Nanobody mutations against a shikimate kinase

The target is shikimate kinase from Eubacteriales.

Target sequence: MKKNILLIGMPGCGKSSIGKALSKSMDLKYIDMDDYIEKKTGKAISELFEKGEDYFRDIETECAKEISNMENMLISAGGGIILRKENMDFLKKTSTVIFINRSVKNLLKSKNLGANRPLLKDNENHIYKLYNDRIGLYKKYADIEVDNNGYFKNCVEEIMRKIR

Starting nanobody, numbered sequentially along the chain: QVQLVESGGGLVQAGGSLRLSCAASGFPFSVFTMAWYRQAPGKEREWVAAIFGSRGIIKYADSVKGRFTISRDNAKNTVYLQMNSLKPEDTAVYYCYVLLADEYWGQGTQVTVSA

Co-folded model of the target and the binder:
Amino acid sequence: MKKNILLIGMPGCGKSSIGKALSKSMDLKYIDMDDYIEKKTGKAISELFEKGEDYFRDIETECAKEISNMENMLISAGGGIILRKENMDFLKKTSTVIFINRSVKNLLKSKNLGANRPLLKDNENHIYKLYNDRIGLYKKYADIEVDNNGYFKNCVEEIMRKIR
Amino acid sequence: QVQLVESGGGLVQAGGSLRLSCAASGFPFSVFTMAWYRQAPGKEREWVAAIFGSRGIIKYADSVKGRFTISRDNAKNTVYLQMNSLKPEDTAVYYCYVLLADEYWGQGTQVTVSA
Repeated sequence: MKKNILLIGMPGCGKSSIGKALSKSMDLKYIDMDDYIEKKTGKAISELFEKGEDYFRDIETECAKEISNMENMLISAGGGIILRKENMDFLKKTSTVIFINRSVKNLLKSKNLGANRPLLKDNENHIYKLYNDRIGLYKKYADIEVDNNGYFKNCVEEIMRKIR
Repeated sequence: QVQLVESGGGLVQAGGSLRLSCAASGFPFSVFTMAWYRQAPGKEREWVAAIFGSRGIIKYADSVKGRFTISRDNAKNTVYLQMNSLKPEDTAVYYCYVLLADEYWGQGTQVTVSA
């Protein structure tokens, strides 16, 4: 098993709550990559995106490189981390990658989606399209895939059993 | 153990220059973003400048842009802050900073700019 564990998946898939539980159970230090980026830049993720998506992605790639040089970490990555191969090249060197797969139906119930317009029909279609566009990349980069559509504890236990 | 040791502070007249140094150890220096912060008497600590480990990304606070230059020497594990055209409002304790899994701060070096 590698020095780090990386959680990937759609926004709202449970990376934060599962990540915190796993880090505690495994005596790993928890890190959220978006929090890391915000501390590094002194700016909110939304502010960074206002300067352009490539601007944000360049900073995200720098932070991926930095975090890949850490050890004993449980890392929760942003939903778009898999969009650049370079990010995954850095992170996979030192991390076992776990894809937390949560159905679009359950993602739509999550508080973390659609802060501006959470219930619009176009917003729902966007989430289905985003999932379909990204599911192949999550599966491609993952060493381990688990479902998070049932009880939280069962997801955590399945992860721990699979990474033994 | 991460260590950050600042030097180069002092007393200087307005319009003068100083160069701060921060010797770093205990982590892969060339990979990580290094930053300078400062804290004036009675004020909160404020970010001054940052230099990323790769891609050559450098950022400055508006208050120092054009007057201060951050640089790094990866062979010496050292980050620098060249401060030109100093003003009395630049008077502060200057801190070297790195964010790894945790935040790490140097002990600080005093810069005093007299009128």

All structures and binding outcomes here are computed predictions, not measurements.

1. Problem: The starting design is the first baseline. Its Val31, in CDR1, packs on the target's Glu66 and Asn69. Characterise the predicted effect of V31S on binding. Solution: Strongly unfavourable, so the baseline stands. The model finds no reliable binding arrangement. A polar hydroxyl may be unwelcome here, though the contacts do not explain so large a drop.

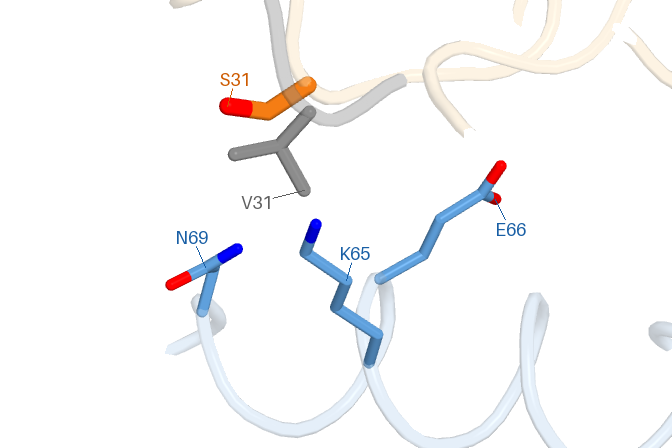
V31S beside target Lys65, Glu66 and Asn69, with the old side chain gray, the new one orange and target residues blue. These views use one predicted model apiece and draw its polar contacts as dashes; the text goes by what most predictions agree on, which may be fewer bonds.

2. Problem: Ser54, in the binder's CDR2, hydrogen-bonds to target Glu62 through both backbone and side chain. Does S54D sacrifice predicted binding strength? Solution: Yes, and it is discarded. Asp54 forms a salt bridge with target Lys65 but loses the bonds to Glu62, plausibly because the two carboxylates repel.

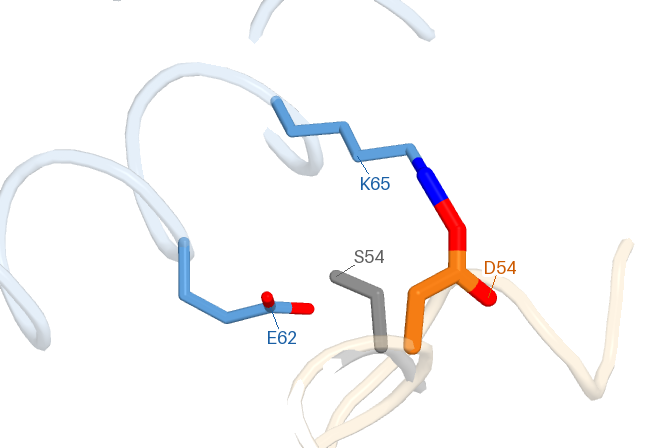
S54D with target Glu62 and Lys65.

3. Problem: The binder's Leu100, in CDR3, only grazes target Tyr36 and Met70. Will L100M let the binder engage more strongly in the model? Solution: Yes, and it enters the baseline. Met100 touches the same residues just as lightly, so the contacts leave the gain unexplained.

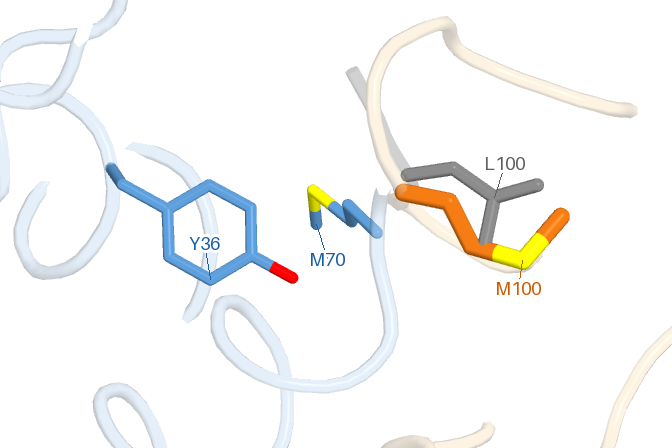
L100M near target Tyr36 and Met70.

4. Problem: The binder's Leu99, in CDR3, packs on target Tyr36 and Lys39 and makes backbone hydrogen bonds to Tyr36 and Lys40. Sort L99R by prediction: stronger binder, weaker binder or no change. Solution: Much weaker, and not kept. Arg99 preserves those contacts and adds a salt bridge to target Asp35, but brings positive charge close to Lys39. Repulsion may outweigh the new pairing at a site that seems to suit leucine's hydrocarbon.

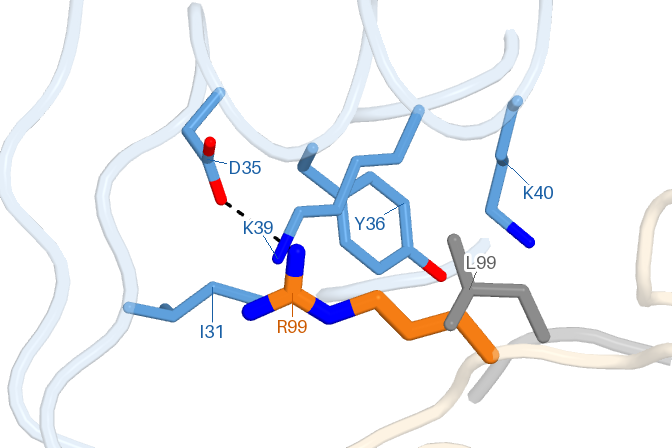
L99R among target Ile31, Asp35, Tyr36, Lys39 and Lys40.

5. Problem: The binder's Thr33 hydrogen-bonds to target Glu66 and rests on Lys40. Its Phe52 packs on target Lys40, Ile59 and Glu62, while its Ala101 contacts target Lys29 and Met73. Would the T33D, F52M, A101L variant be preferred over the baseline? Solution: No, the baseline is predicted to bind far better. The variant has no dependable pose. An acid facing Glu66 and the loss of an aromatic ring are plausible causes, but this step cannot separate them.

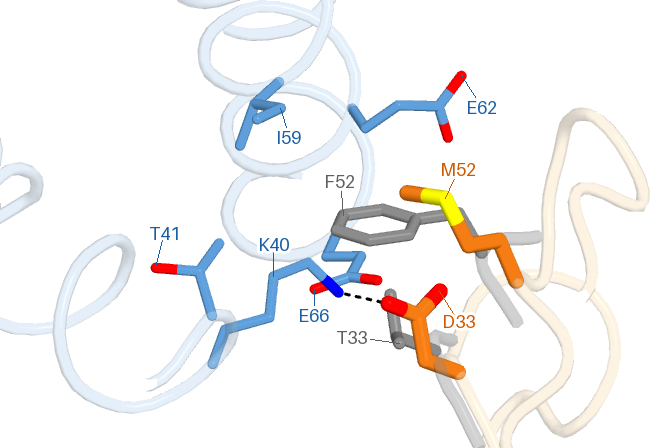
T33D and F52M with target Lys40, Thr41, Ile59, Glu62 and Glu66.

6. Problem: The binder's Ser54 bonds to target Glu62, its Arg55 forms salt bridges with target Asp58, Glu62 and Glu86, and its Leu99 lies on target Tyr36 and Lys39. Characterise the combined effect of S54K, R55H and L99T. Solution: Predicted binding suffers greatly, and all are dropped. Lys54 finds no lasting partner and His55 merely brushes target Glu62 and Lys65, while Thr99 retains the backbone bonds. Losing CDR2's hold on the acidic patch probably contributes.

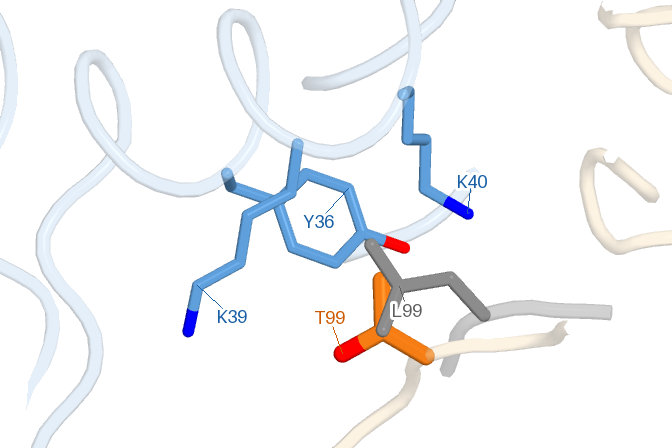
L99T beside target Tyr36, Lys39 and Lys40.

7. Problem: The binder's Phe32 packs on target Glu66, Asn69 and Met70, its Ser54 bonds to target Glu62, and its Asp102 pairs with target Lys29. Do F32W, S54Y and D102Y together sacrifice binding strength? Solution: No, predicted strength improves, and all join the baseline. Trp32 keeps the same partners, and Tyr102 trades the salt bridge for packing on Lys29. Tyr54 retains the backbone bond to Glu62, spreads over target Thr61, Glu62, Lys65, Glu86 and Phe90, and hydrogen-bonds to Glu86. That broader footprint may explain the gain, although no mutation is tested alone.

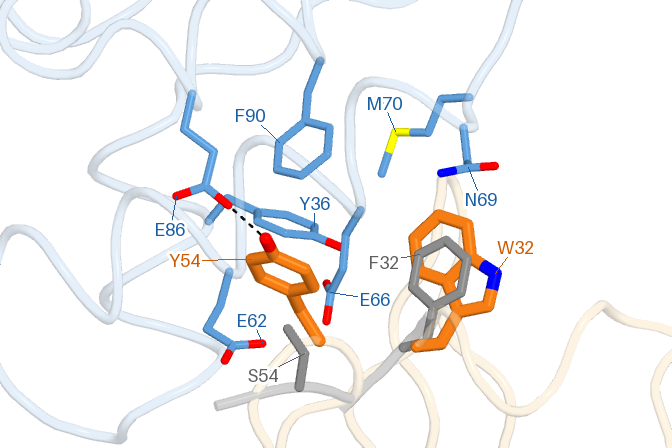
S54Y and F32W with target Tyr36, Glu62, Glu66, Asn69, Met70, Glu86 and Phe90.

8. Problem: The binder's Trp32 covers target Glu66, Asn69 and Met70. Its Arg55 bonds to target Glu62 and Glu86, and its Leu99 sits against target Tyr36, Lys39 and Lys40. Will W32V, R55F and L99Q strengthen engagement? Solution: No, the predicted engagement is far weaker, and the baseline stays. No credible complex emerges. Shrinking an aromatic, removing a positive charge and making leucine polar could each do harm.

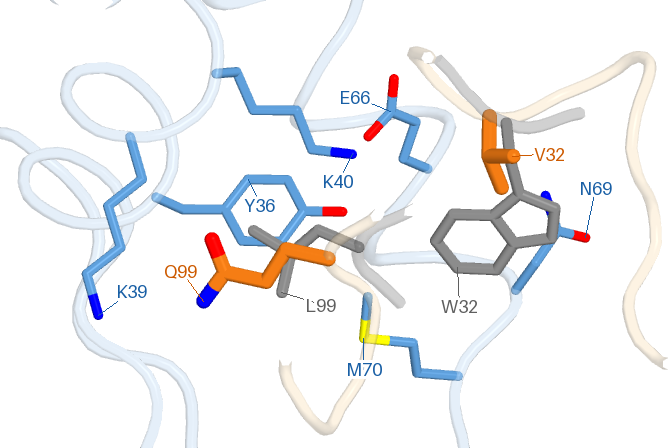
L99Q and W32V with target Tyr36, Lys39, Lys40, Glu66, Asn69 and Met70.

9. Problem: Gly53, in the binder's CDR2, scarcely reaches target Glu62. Sort G53Y as a stronger binder, a weaker binder or no change. Solution: Weaker in the prediction, so it is set aside. Tyr53 packs on target Lys65 and Glu66 and hydrogen-bonds to Asn69. However, the binder's Val31 and Trp32 lose Asn69, and its Tyr54 loses target Thr61. The ring appears to gain contacts by displacing its neighbours.

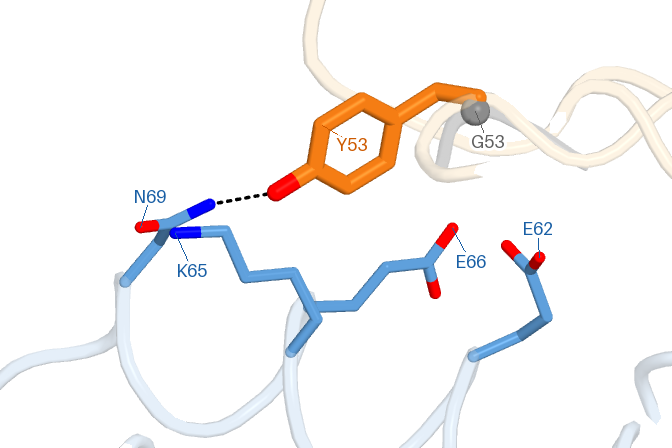
G53Y near target Glu62, Lys65, Glu66 and Asn69.

10. Problem: The binder's Val31 now packs only on target Asn69. Would V31G be preferred over the baseline? Solution: No, neither is predicted to bind better, and valine stays. Gly31 just skims target Glu66, while binder Trp32 slips off Asn69. Valine's packing therefore seems dispensable here. The serine result in step 1 may reflect its hydroxyl or the different baseline, rather than lost bulk.

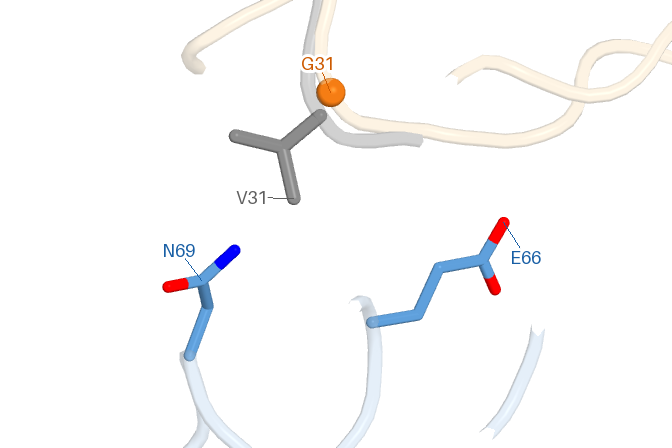
V31G beside target Glu66 and Asn69.

11. Problem: The binder's Trp32 lies on target Glu66, Asn69 and Met70. Its Arg55 bonds to target Glu62 and Glu86, and its Ile57 packs on target Asp58, Ile59 and Glu62. Characterise the effect of W32F, R55K and I57R. Solution: Neutral, with predicted binding about unchanged, so the baseline remains. Phe32 keeps the same partners. Lys55 holds the backbone bond to Glu62 but loses the Glu86 salt bridge, while Arg57 forms one with Asp58. Retaining an aromatic ring and positive charge may preserve the fit, or gains and losses may cancel.

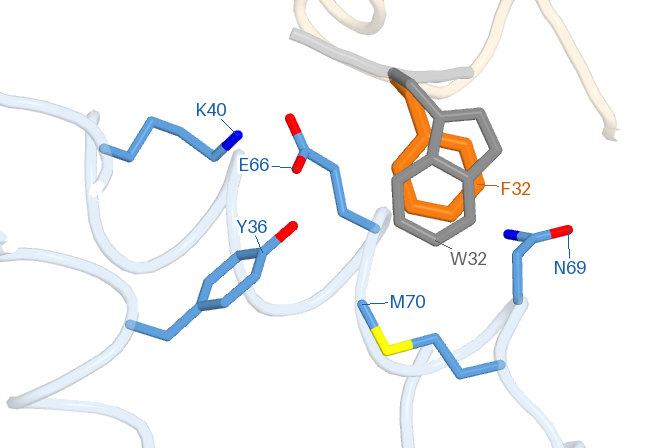
W32F with target Tyr36, Lys40, Glu66, Asn69 and Met70.

12. Problem: In the binder's CDR2, Phe52 packs on target Lys40, Ile59 and Glu62, while Tyr54 and Arg55 both bond to target Glu62 and Glu86. Do F52D, Y54P and R55Y sacrifice binding strength? Solution: Yes, severely in the model, and none is kept. No convincing pose remains. Aspartate adds negative charge near Glu62, proline cannot donate a backbone hydrogen bond, and tyrosine cannot form a salt bridge. Any of these could be responsible.

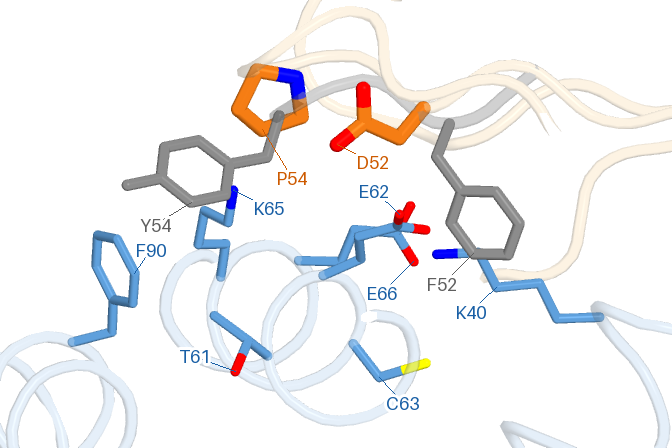
F52D and Y54P with target Lys40, Thr61, Glu62, Cys63, Lys65, Glu66 and Phe90.

13. Problem: The binder's Gly53 and Tyr97 lightly touch target Glu62 and Lys39, respectively, and its Leu99 packs on target Tyr36, Lys39 and Lys40. Will G53R, Y97D and L99W let it engage more strongly? Solution: No, far less strongly by prediction, so they are discarded. The model cannot place the binder with confidence. Crowding at positions 53 and 99 would fit the earlier steps, but the individual effects are unknown.

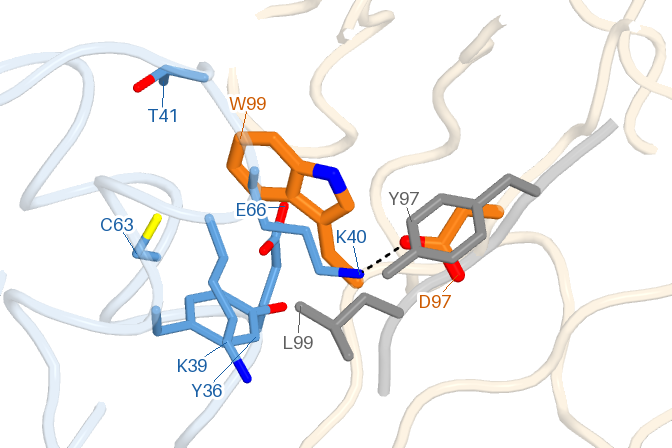
L99W and Y97D with target Tyr36, Lys39, Lys40, Thr41, Cys63 and Glu66.

14. Problem: In the binder's CDR3, Tyr97 grazes target Lys39, Met100 grazes target Tyr36 and Met70, and Tyr102 packs on target Lys29. Sort the Y97L, M100I, Y102E variant as stronger, weaker or unchanged. Solution: A much weaker predicted binder, which is not adopted. Leu97 has no persistent contact, Ile100 stays marginal, and Glu102 hardly reaches Lys29 despite their opposite charges. These small contact changes explain little, and altered loop shape may matter.

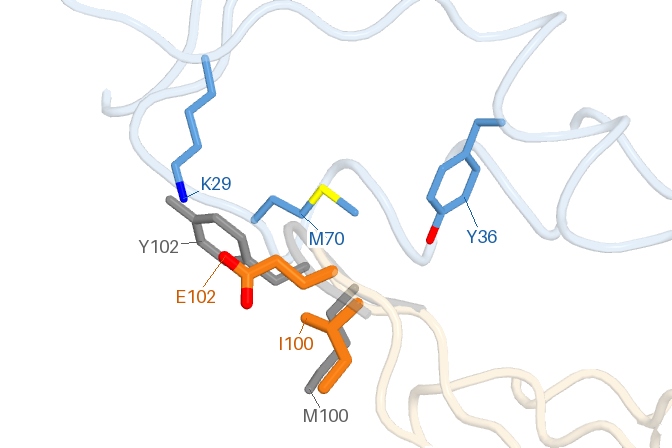
M100I and Y102E near target Lys29, Tyr36 and Met70.

15. Problem: The binder's Lys59, in CDR2, packs on and hydrogen-bonds to target Tyr55, close to the similarly charged target Lys51. Would K59E be preferred over the baseline? Solution: Yes, it is predicted to bind better and becomes the baseline. Glu59 keeps the Tyr55 contacts, packs on target Thr41 and forms a salt bridge with Lys51. Binder Tyr60 also gains a backbone bond to target Lys43. Turning repulsion into attraction is the likely benefit.

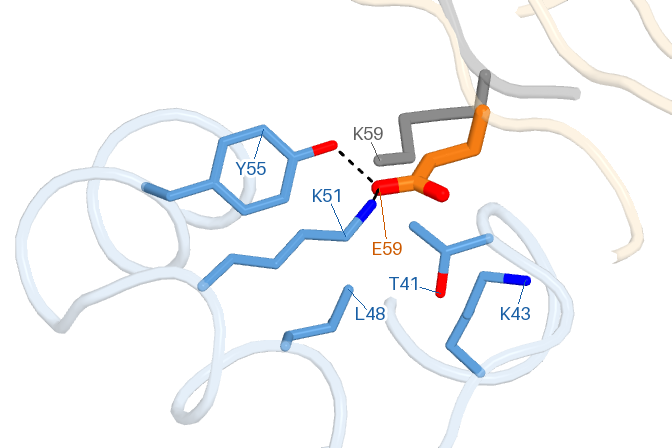
K59E among target Thr41, Lys43, Leu48, Lys51 and Tyr55.

16. Problem: The binder's Tyr97 makes only glancing contact with target Lys39. Characterise the effect of Y97W. Solution: Neutral in the prediction, so tyrosine stays. Trp97 packs on target Lys39 and Lys40, but binder Leu99 loses its backbone bond to target Tyr36, and binder Tyr102 leaves target Lys29. The changes apparently offset each other.

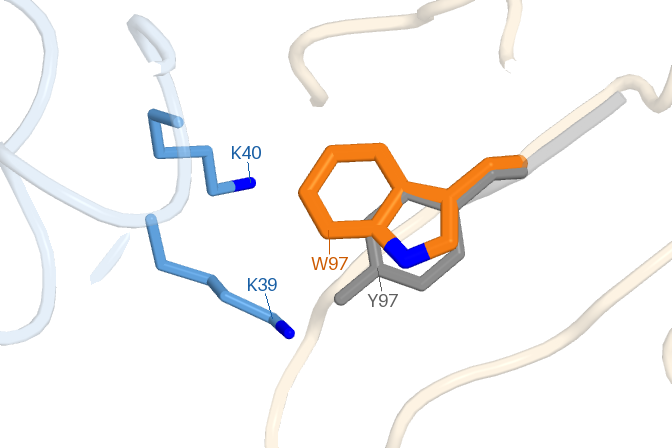
Y97W beside target Lys39 and Lys40.

The best design carries F32W, S54Y, K59E, L100M and D102Y. It is predicted to bind far better than the start, with a confidently modelled interface.

Final sequence: QVQLVESGGGLVQAGGSLRLSCAASGFPFSVWTMAWYRQAPGKEREWVAAIFGYRGIIEYADSVKGRFTISRDNAKNTVYLQMNSLKPEDTAVYYCYVLMAYEYWGQGTQVTVSA

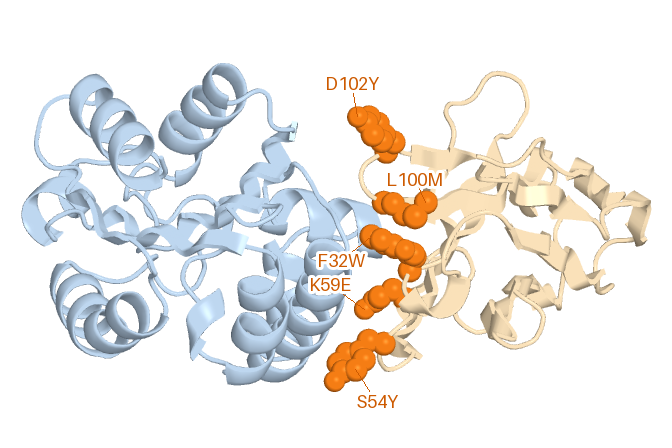
The whole final complex, with the target pale blue, the binder pale orange and side chains that differ from the start as orange spheres.

The predictions favor a binder that covers the target's helical face and matches its local charges. Around target Glu62 and Glu86, they favor CDR2 with Phe52 for packing, a small residue at 53, Tyr54 for packing and hydrogen bonding, and a positive side chain at 55. Near target Lys51 and Tyr55, they favor glutamate at binder position 59. In CDR1, an aromatic at 32 covers target Glu66, Asn69 and Met70, while Thr33 bonds to Glu66. In CDR3, the preference is for Leu99 against target Tyr36, Lys39 and Lys40, methionine at 100 and aromatics at 97 and 102. Several of these preferences rest on grouped mutations and are less certain.

The predictions argue against serine at binder position 31, bulk at 53, aspartate at 54 and arginine at 99. They also discourage adding a salt bridge or a larger ring where it brings like charges together or displaces existing contacts.